# Which substitutions suit a nanobody against a Bro-N domain-containing protein?

The target is a Bro-N domain-containing protein from *Geobacter metallireducens*, and the binder is a nanobody.

Target sequence, numbered from 1 along the chain: MSKRLSKDIAGKHVSPFEQIKRTNDAGSEFWSSRDFAQILDYADYRNFEQVVTKARTACFNSGQRIDDHFVDVTEMVDLGSGAKRQVKSVFLSRYACYLIVQNADPSKEIVALGQTYCRLPTA

Starting nanobody, also numbered straight along its chain: DVQLQASGGGSVQAGGSLRLSCVASQNVFDFPLLGWYRQVPGSQRERVALIVGDYTNYAGSVEGRFTISRDNAKNSIYLQMNNLKPEDSAVYYCRAYRRGDYWGQGTQVTVSS

Computed backbone of the complex, before any changes:
């Protein structure tokens, strides 16, 4: 076994970012900002909203239409023990996820993994 | 709907070890986030350890002493706790996250001097 052991093995496991991917009725992939905040280890969603705002700005500056990549929604989330609550959320394209991870806290190791995942083309 | 059952708590002397188990009612292999949290009465529940895919993360106060793991064949999540201290005394809750939270009912850990 060679010096590639850790990289090759890690690249064959299902990414947590793939595990939170959703598909709409038209077959298009999307992600929820609420799920993304949890995976990126943002304990306070308000801090993550600031990251999303920076990503919207980057999207606009790149010449892309914000509404193609960021869709404001209300979704139901579980609070544990069976209770549910409506929360404001954002549905994200893969490009939006890329911009979010580029603007997230670089000290979080999971952010580096998200950068790799979001750059790969859709299968 | 996923149900989580935490167990393995108990009383132990400082410096001792315990292993917590959390059994899920169904396969949690594809859950993006699994974890252990703890709560002292009157305080907010705090993160102890997480598994996010193959990535693990620990609270600074337990790093090097606690190890989170999972066994997908047994639908189980574990927390190995070594070199326990009185400040580790709390109710420990397992967590599984997928489009919201699923929590275990908790298991008491008491560490005496």
């Amino acid at each position: 076994m060679s010096k590639r052991l850790s990289k090759d093995i890690a690249g064959k496991h299902v990414s947590p970012f793939e595990q939170i991917k959703r598909t709409n009725d038209a077959g298009s992939e999307f992600w929820s900002s609420r799920d993304f905040a949890q995976i990126l280890d943002y304990a306070d969603y308000r801090n993550f909203e600031q990251v999303v705002t920076k990503a919207r700005t980057a999207c606009f500056n790149s010449g892309q239409r914000i509404d193609d990549h960021f869709v404001d929604v209300t979704e139901m989330v579980d609070l544990g023990s069976g209770a549910k609550r409506q929360v404001k959320s954002v549905f994200l394209s893969r490009y939006a996820c890329y911009l979010i991870v580029q603007n997230a806290d670089p000290s979080k190791e999971i952010v580096a993994l998200g950068q790799t995942y979001c750059r790969l083309p859709t299968a | 709907d996923v149900q989580l059952q935490a167990s393995g708590g108990g009383s132990v002397q400082a410096g001792g070890s315990l292993r917590l188990s959390c059994v899920a009612s169904q396969n949690v292999f594809d859950f993006p986030l699994l974890g252990w949290y703890r709560q002292v009465p009157g305080s907010q529940r705090e993160r102890v350890a997480l598994i996010v895919g193959d990535y693990t993360n620990y609270a600074g106060s337990v790093e090097g002493r606690f190890t989170i793991s999972r066994d997908n064949a047994k639908n189980s999540i574990y927390l190995q706790m070594n070199n326990l201290k009185p400040e580790d005394s709390a109710v420990y809750y397992c967590r599984a996250y997928r489009r919201g939270d699923y929590w275990g009912q908790g298991t008491q850990v008491t560490v005496s001097s």

Structures and outcomes alike are computed, with binding judged by scoring the interfaces of predicted complexes; nothing here is measured.

## 1. Y55R + Y97R

Q: The best design so far is the starting nanobody. What happens when two of its tyrosines, Y55 in CDR2 and Y97 in CDR3, both become arginine?

A: Y55R + Y97R is far inferior by the score, so the starting design stays. In that design, the binder's Y55 lies against the target's E109, I110 and L113, while Y97 hydrogen-bonds to the target's D35 and also touches Q38. The prediction places neither new arginine reliably. Both substitutions swap an aromatic ring for a flexible charged chain, which probably costs contact area, but the pair cannot show which one does more harm.

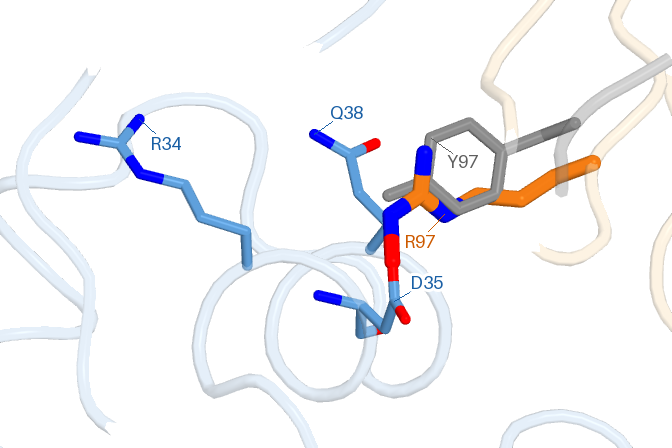
Close-up of Y97R, with the old side chain in gray, the new one in orange and the target's R34, D35 and Q38 in blue. Dashes in these pictures mark polar contacts in a single prediction; only those that persist from model to model count as bonds in the text.

## 2. N57I + Y97F

Q: Now N57 in CDR2 becomes isoleucine, and Y97 becomes phenylalanine, which keeps the ring but drops the hydroxyl. How does this mutant compare with the starting design?

A: The modelled interaction gets weaker, though not drastically, and N57I + Y97F is set aside. The binder's N57 has only a slight contact with the target's D41, whereas Y97 has its hydrogen bond to D35. Phenylalanine's side chain cannot form that bond, a likely part of the loss. Isoleucine offers nothing polar to D41 either, so the blame remains shared, and neither new residue has a dependable modelled position.

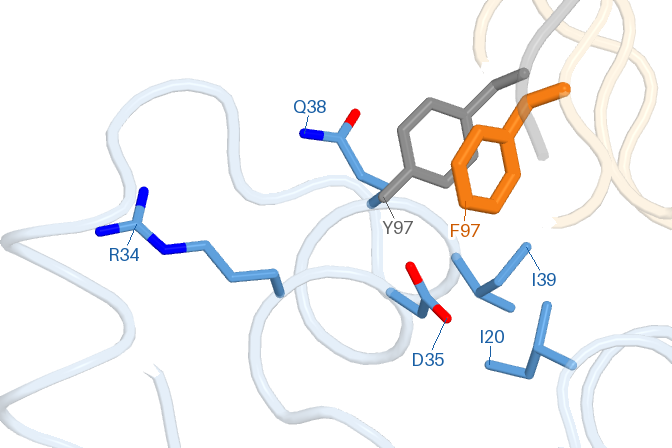
Close-up of Y97F, with the target's I20, R34, D35, Q38 and I39.

## 3. Y97W

Q: What if Y97 alone changes, this time to the larger aromatic tryptophan?

A: Y97W comes out about level with the starting design, which remains the one to build on. The hydrogen bond to the target's D35 is gone, but W97 still touches D35 and Q38 and adds contact with I20 and I39. The predicted pose also shifts: the binder's D30 backbone hydrogen-bonds to Q19, and P32 meets P16. A plausible reading is that the broad ring's extra contact makes up for the missing hydrogen bond.

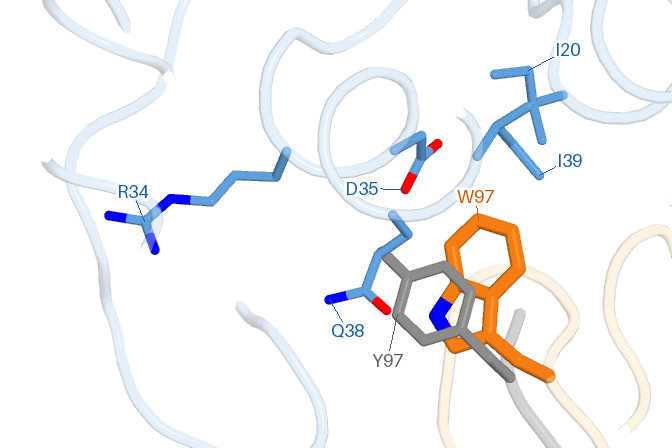
Close-up of Y97W, with the target's I20, R34, D35, Q38 and I39.

## 4. P32A

Q: P32 sits in CDR1. What does trimming it to alanine do to the starting design?

A: Hardly anything by the score: P32A is roughly equal, and it is not carried forward. The contacts do move. P32 rests on the target's Q19, I20 and I39, while the smaller A32 reaches only P16. As the pose shifts, the binder's R98 gains contact with Q19, and D54 loses both its hydrogen bond to H13 and its contact there. Gains and losses may simply offset each other.

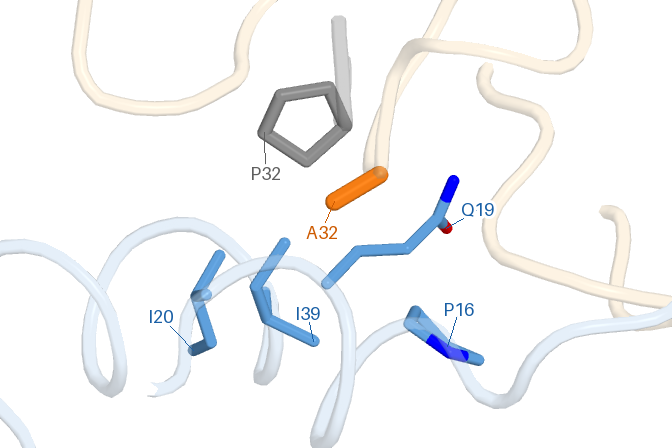
Close-up of P32A, with the target's P16, Q19, I20 and I39.

## 5. R95Q

Q: In CDR3, R95 becomes glutamine, which is shorter and uncharged but still polar. Does the starting design tolerate that?

A: Not well: R95Q is inferior by the score, and the starting design is kept. The binder's R95 hydrogen-bonds to the target's Q38, on a helix. Q95 has no trustworthy placement, so that bond can't be counted on. Glutamine can hydrogen-bond too, so the contacts alone don't explain the drop; its shorter reach is one possible reason.

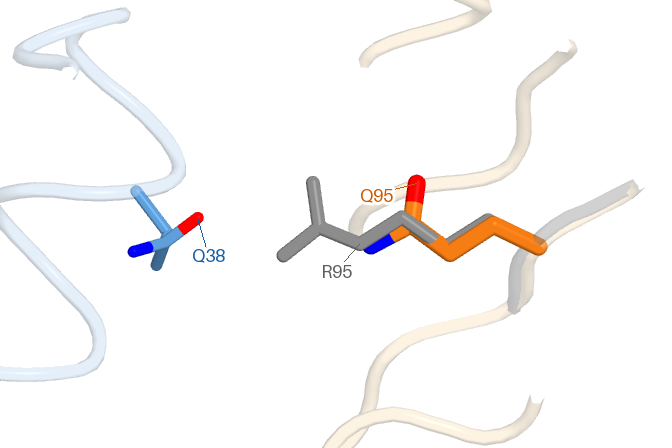
Close-up of R95Q, laid onto the earlier design's pose, with the target's Q38.

## 6. G53R + Y55F

Q: Two CDR2 positions change together in the starting design: G53 gains a long, charged arginine side chain, and Y55 loses only its hydroxyl. What is the result?

A: A large predicted loss, so G53R + Y55F goes no further. The binder's G53 makes slight contact with the target's P16, and Y55 covers E109, I110 and L113. Neither replacement is placed with confidence. Arginine adds much bulk where glycine has none, which may disturb the loop, but phenylalanine's part can't be separated from it.

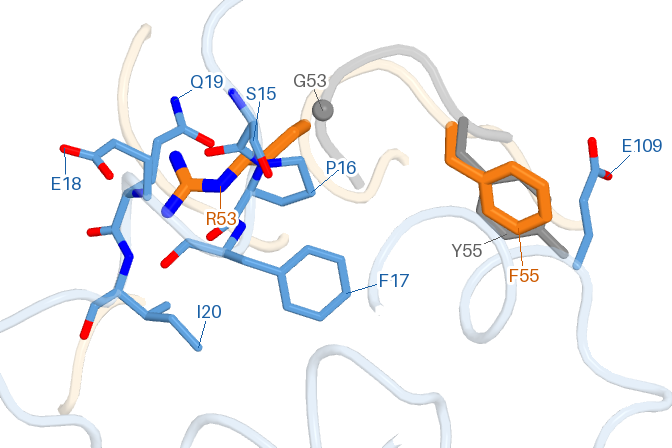
Close-up of G53R + Y55F, laid onto the earlier design's pose, with the target's S15, P16, F17, E18, Q19, I20 and E109.

## 7. F31L + Y97V

Q: F31 in CDR1 becomes leucine while Y97 in CDR3 becomes valine, so both rings are replaced by aliphatic chains. Can the starting design absorb this?

A: No, the modelled interaction gets much weaker, and the starting design stands. F31 has just a light contact with the target's Q19, but Y97 holds D35 by a hydrogen bond and touches Q38. Valine is small and nonpolar, so it can neither replace the bond nor fill the ring's space, a probable source of trouble. F31L may still contribute, and both new residues are poorly resolved in the prediction.

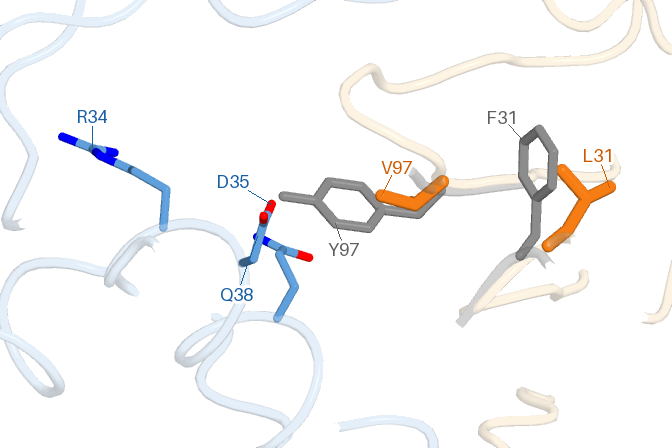
Close-up of F31L + Y97V, laid onto the earlier design's pose, with the target's R34, D35 and Q38.

## 8. R99H

Q: R99, in CDR3, becomes histidine. How does this single substitution fare against the starting design?

A: R99H is superior by the score and becomes the best design so far. The binder's R99 sits against the target's R22, a residue of the same charge. H99 instead hydrogen-bonds to both R22 and D35 and also touches I20. Easing the repulsion between two arginines is a likely reason for the gain. Elsewhere P32 adds contact with P16, while D54 loses its hydrogen bond and packing to H13, so that link does not seem essential.

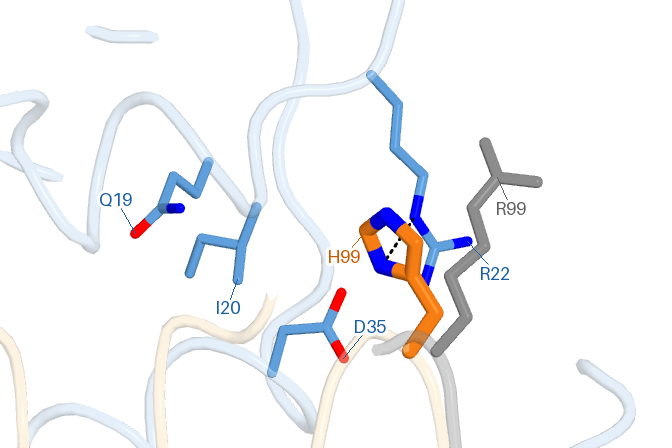
Close-up of R99H, with the target's Q19, I20, R22 and D35.

## 9. R95Y

Q: With H99 in place, R95 becomes tyrosine, trading a charged chain for an aromatic ring with a hydroxyl. Does it help?

A: It does the opposite: R95Y is far inferior by the score, and the R99H design stays in front. The binder's R95 still hydrogen-bonds to the target's Q38 before the change, and Y95 has no reliable modelled position afterward. Tyrosine could in principle hydrogen-bond as well, so the known contacts don't fully account for so large a loss. Its rigid ring may be a poor stand-in for a long, flexible chain.

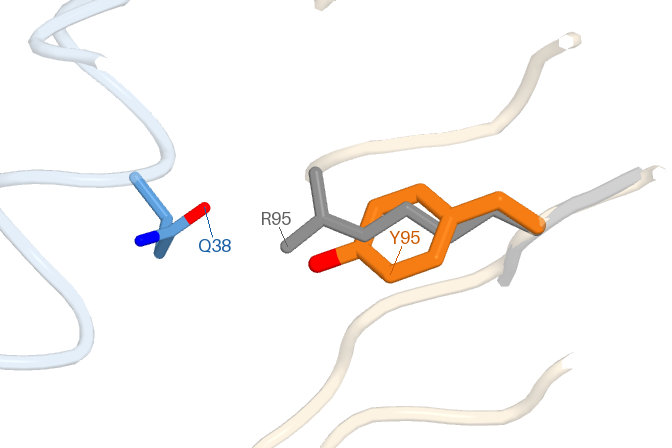
Close-up of R95Y, laid onto the earlier design's pose, with the target's Q38.

## 10. R95Q

Q: R95Q now returns, this time on the design carrying H99. Does the new background change the verdict?

A: The direction is the same but the predicted loss is larger: R95Q is far inferior here, and the best design so far is unchanged. Once more the binder gives up a dependable hydrogen bond from R95 to the target's Q38, and Q95 is not placed with confidence. Why the penalty grows beside H99 is not visible in the contacts.

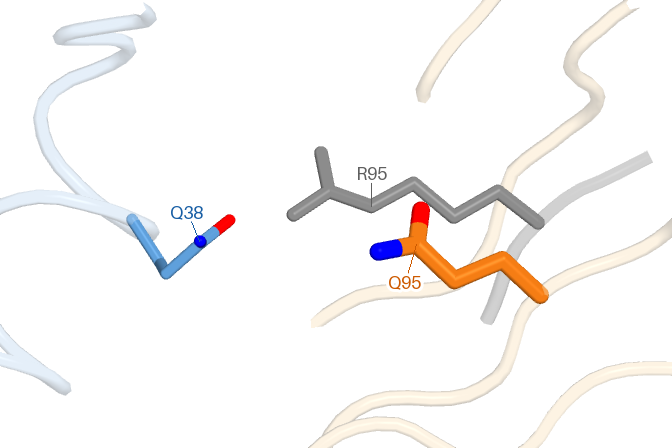
Close-up of R95Q, with the target's Q38.

## 11. L33N + G53S

Q: In the R99H design, L33 in CDR1 becomes polar asparagine, and G53 in CDR2 becomes serine, a small step up in size. What follows?

A: The modelled interaction gets far weaker, and L33N + G53S is dropped. Before the change, the binder's L33 lightly touches the target's Q38 and I39, and G53 does the same with H13 and P16. Losing a greasy side chain near I39 is a reasonable suspect, but serine at G53 could matter too. The prediction settles neither new side chain.

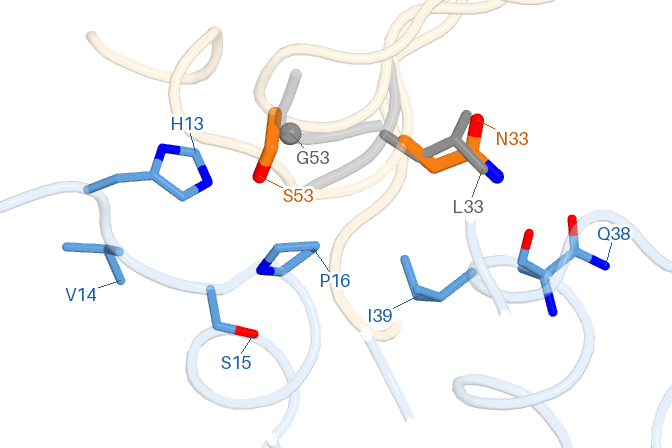
Close-up of L33N + G53S, laid onto the earlier design's pose, with the target's H13, V14, S15, P16, Q38 and I39.

## 12. G53I

Q: What does G53 do when it alone becomes isoleucine, a bulky hydrophobic residue, in the R99H design?

A: G53I is inferior by the score, so glycine stays. G53 grazes the target's H13 and P16, and the isoleucine has no clear position there. The extra bulk probably fits badly in this part of CDR2, even though P16 is itself nonpolar.

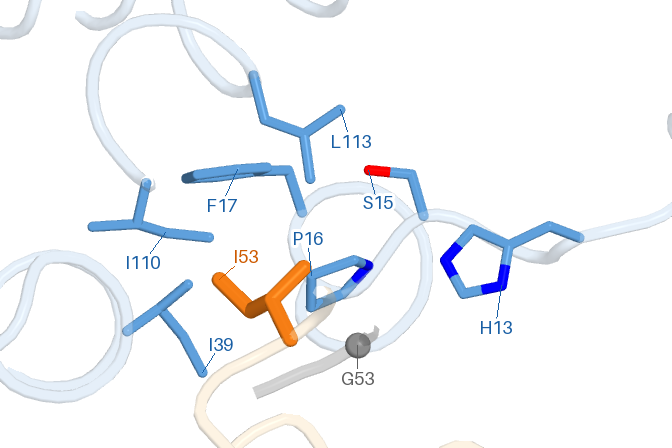
Close-up of G53I, laid onto the earlier design's pose, with the target's H13, S15, P16, F17, I39, I110 and L113.

## 13. Y55P

Q: Y55 in CDR2 becomes proline, which is smaller, has no aromatic ring and stiffens the backbone. How does the R99H design respond?

A: Badly: Y55P is far inferior by the score, and it is not kept. The binder's Y55 lies on the target's E109 and I110, near the end of the chain, and P55 has no reliable pose there. As the only substitution, it shows that this exchange is costly in the model. The lost ring is the simplest explanation, though proline's stiffness may add to it.

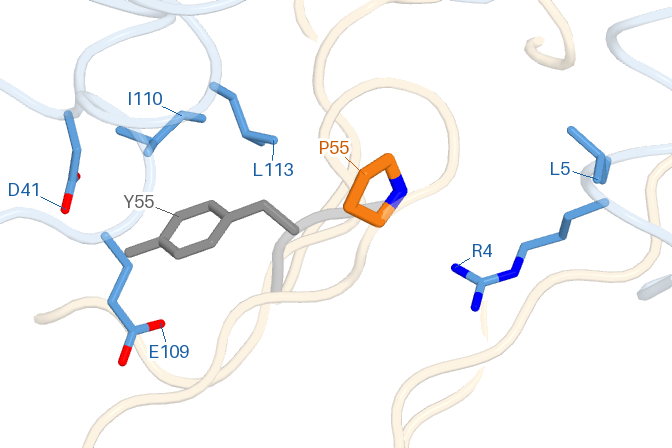
Close-up of Y55P, with the target's R4, L5, D41, E109, I110 and L113.

## 14. F31I + G100R

Q: Starting from the R99H design, F31 in CDR1 becomes isoleucine and G100 in CDR3 becomes arginine. Where does this mutant land?

A: It is superior by the score, so F31I + G100R joins R99H in the best design so far. At position 31 little changes, as both phenylalanine and isoleucine only skim the target's Q19. At position 100, glycine's faint contact with D78 turns into a salt bridge from R100, although the target's K84, of like charge, is close by. The opposite charges of R100 and D78 offer a sensible reason, but F31I is never tested apart from it.

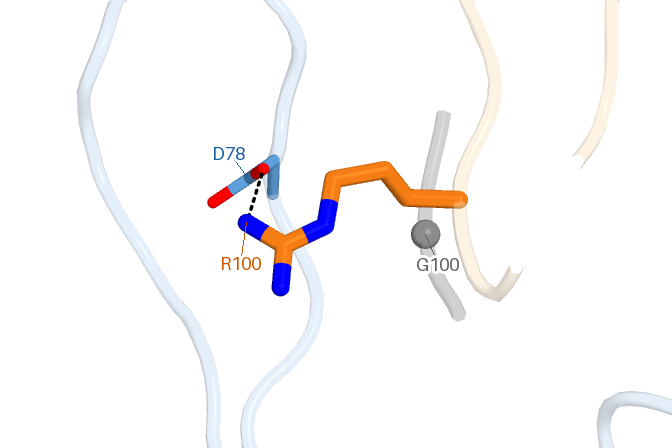
Close-up of G100R, with the target's D78.

## 15. L50W + N57R

Q: Two CDR2 residues now change in that improved design: L50 becomes tryptophan and N57 becomes arginine. What happens?

A: The modelled interaction gets stronger again, and both substitutions are carried forward. The binder's L50 rests on the target's D41, while W50 has only a slight contact with it. N57 has no lasting target contact, but R57 forms a salt bridge with D41. Pairing a positive chain with this acid probably helps, though the two changes arrive together and W50's share stays unknown.

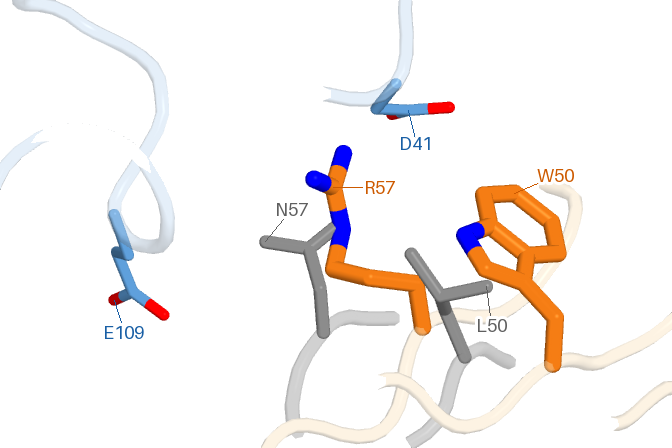
Close-up of L50W + N57R, with the target's D41 and E109.

## 16. D54F + Y97Q

Q: In the newest best design, D54 in CDR2 becomes phenylalanine and Y97 in CDR3 becomes glutamine. Can it bear both?

A: It can't, by a wide margin in the score, and the best design so far holds. The binder's D54 now has little contact with the target's H13, while Y97 keeps its hydrogen bond to D35 and its contact with D35 and Q38. Glutamine is polar but has no ring, so lost aromatic contact may be part of the cause. D54F clouds the picture, and neither residue is confidently placed.

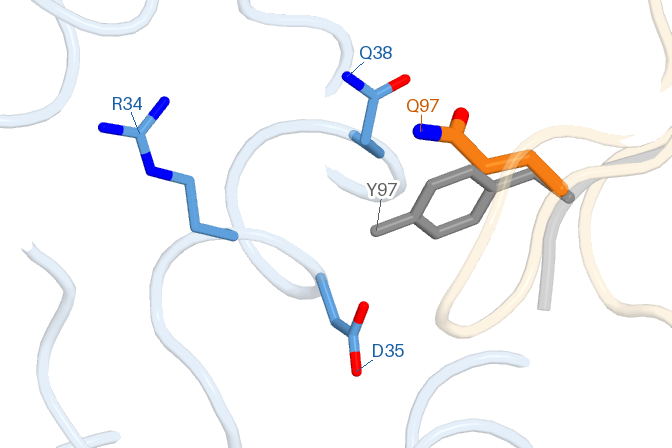
Close-up of Y97Q, laid onto the earlier design's pose, with the target's R34, D35 and Q38.

## 17. P32I + D54N

Q: P32 in CDR1 becomes the bulkier isoleucine, and D54 in CDR2 becomes asparagine, losing its charge. How does the best design so far take it?

A: P32I + D54N is far inferior by the score and is left behind. P32 by now touches four target residues, P16, Q19, I20 and I39, while D54 barely meets H13. Isoleucine is nonpolar like proline, so greasiness alone evidently isn't enough; its different shape and size may not suit the site. The effect of D54N can't be separated.

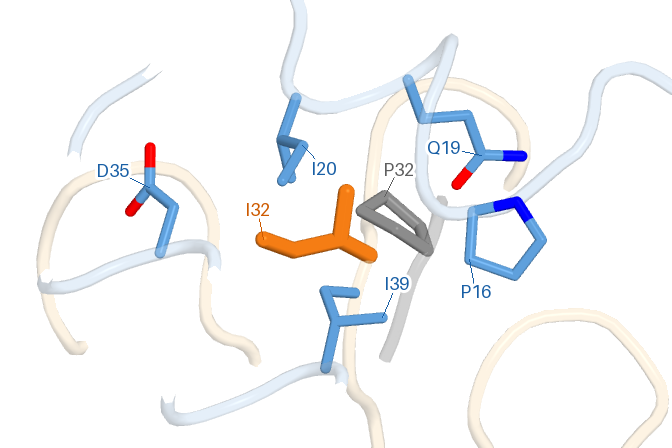
Close-up of P32I, with the target's P16, Q19, I20, D35 and I39.

## 18. P32M

Q: And if P32 alone becomes methionine, a long and flexible nonpolar residue?

A: P32M brings another large predicted loss, and proline remains. The same four target contacts, P16, Q19, I20 and I39, are at stake, and M32 has no dependable position among them. With no second substitution to share the blame, the likeliest reading is that a longer side chain is hard to fit here.

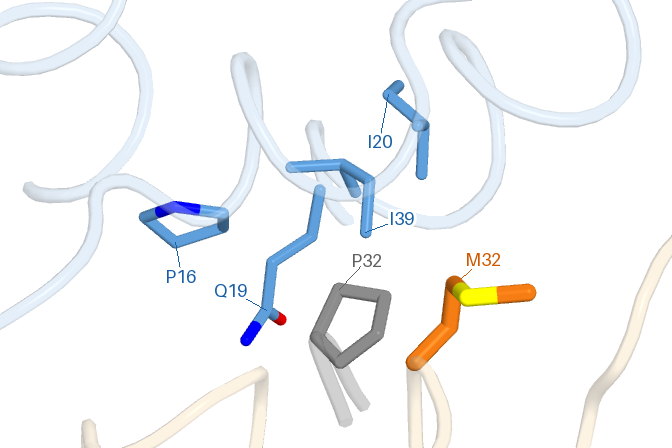
Close-up of P32M, with the target's P16, Q19, I20 and I39.

## 19. F29N + G53D

Q: F29 in CDR1 becomes asparagine and G53 in CDR2 becomes aspartate, both in the best design so far. What is the balance?

A: The two designs score about the same, so F29N + G53D is not adopted. The binder's F29 touches the target's G11 and H13; N29 loses that packing but keeps a backbone hydrogen bond to Q19. D53 gains a salt bridge with R4, a backbone hydrogen bond to S2, and contact with P16 and L113. W50 also packs on D41, while V52 lets go of I39. The new charge pair may be paying for the lost aromatic contact.

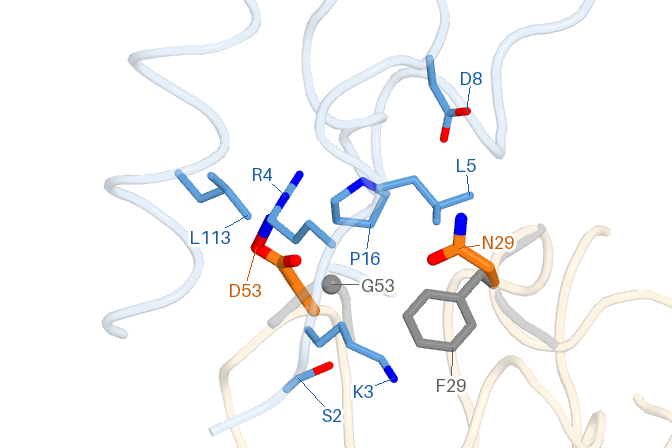
Close-up of F29N + G53D, with the target's S2, K3, R4, L5, D8, P16 and L113.

## The best design overall

The best design overall carries R99H, F31I, G100R, L50W and N57R. It is far superior to the starting nanobody by the score, and its predicted interface is held with moderate confidence.

Final nanobody sequence: DVQLQASGGGSVQAGGSLRLSCVASQNVFDIPLLGWYRQVPGSQRERVAWIVGDYTRYAGSVEGRFTISRDNAKNSIYLQMNNLKPEDSAVYYCRAYRHRDYWGQGTQVTVSS

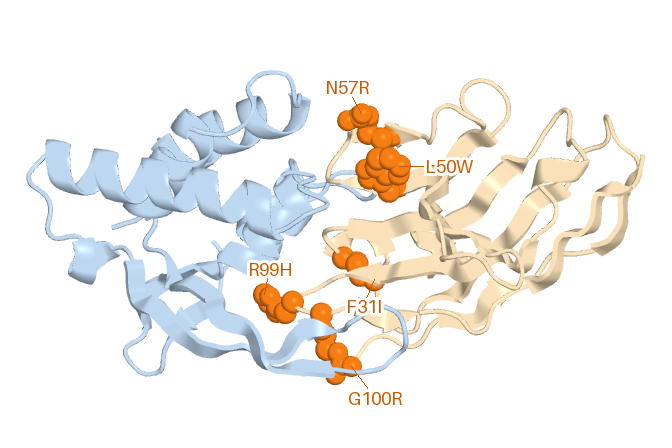
The whole final complex, with the target in pale blue, the binder in pale orange and the side chains that differ from the start as orange spheres.

## What this target wants from a binder

Q: Which positions carry the interface, and what should each one hold?

A: The predictions favor aromatic side chains at two places. Y55 covers the target's E109, I110 and L113, and replacing it with proline alone is very costly. Y97 serves D35 and Q38; tryptophan holds level there, while arginine, phenylalanine, valine and glutamine all appear in weaker mutants, each alongside another substitution.

R95 is best left as arginine beside Q38, since glutamine and tyrosine both lose. At P32, compactness seems to matter: alanine is tolerated in the starting design, but methionine is not in a later one, and isoleucine fails in company with D54N.

Charge is worth matching to the target. Histidine at 99 does better than arginine beside R22. Arginines at 100 and 57 form salt bridges with D78 and D41 in mutants that improve, though each arrives with a partner whose share is unknown. In the final model, the framework's R47 also pairs with D41.

Q: What is best avoided?

A: The predictions speak against bulk at G53, where isoleucine alone does worse; aspartate, which can reach R4, breaks even only alongside F29N. They also disfavor placing like charges together near R22. The roles of L33, D54 and F29 remain open, because each changes only alongside another residue.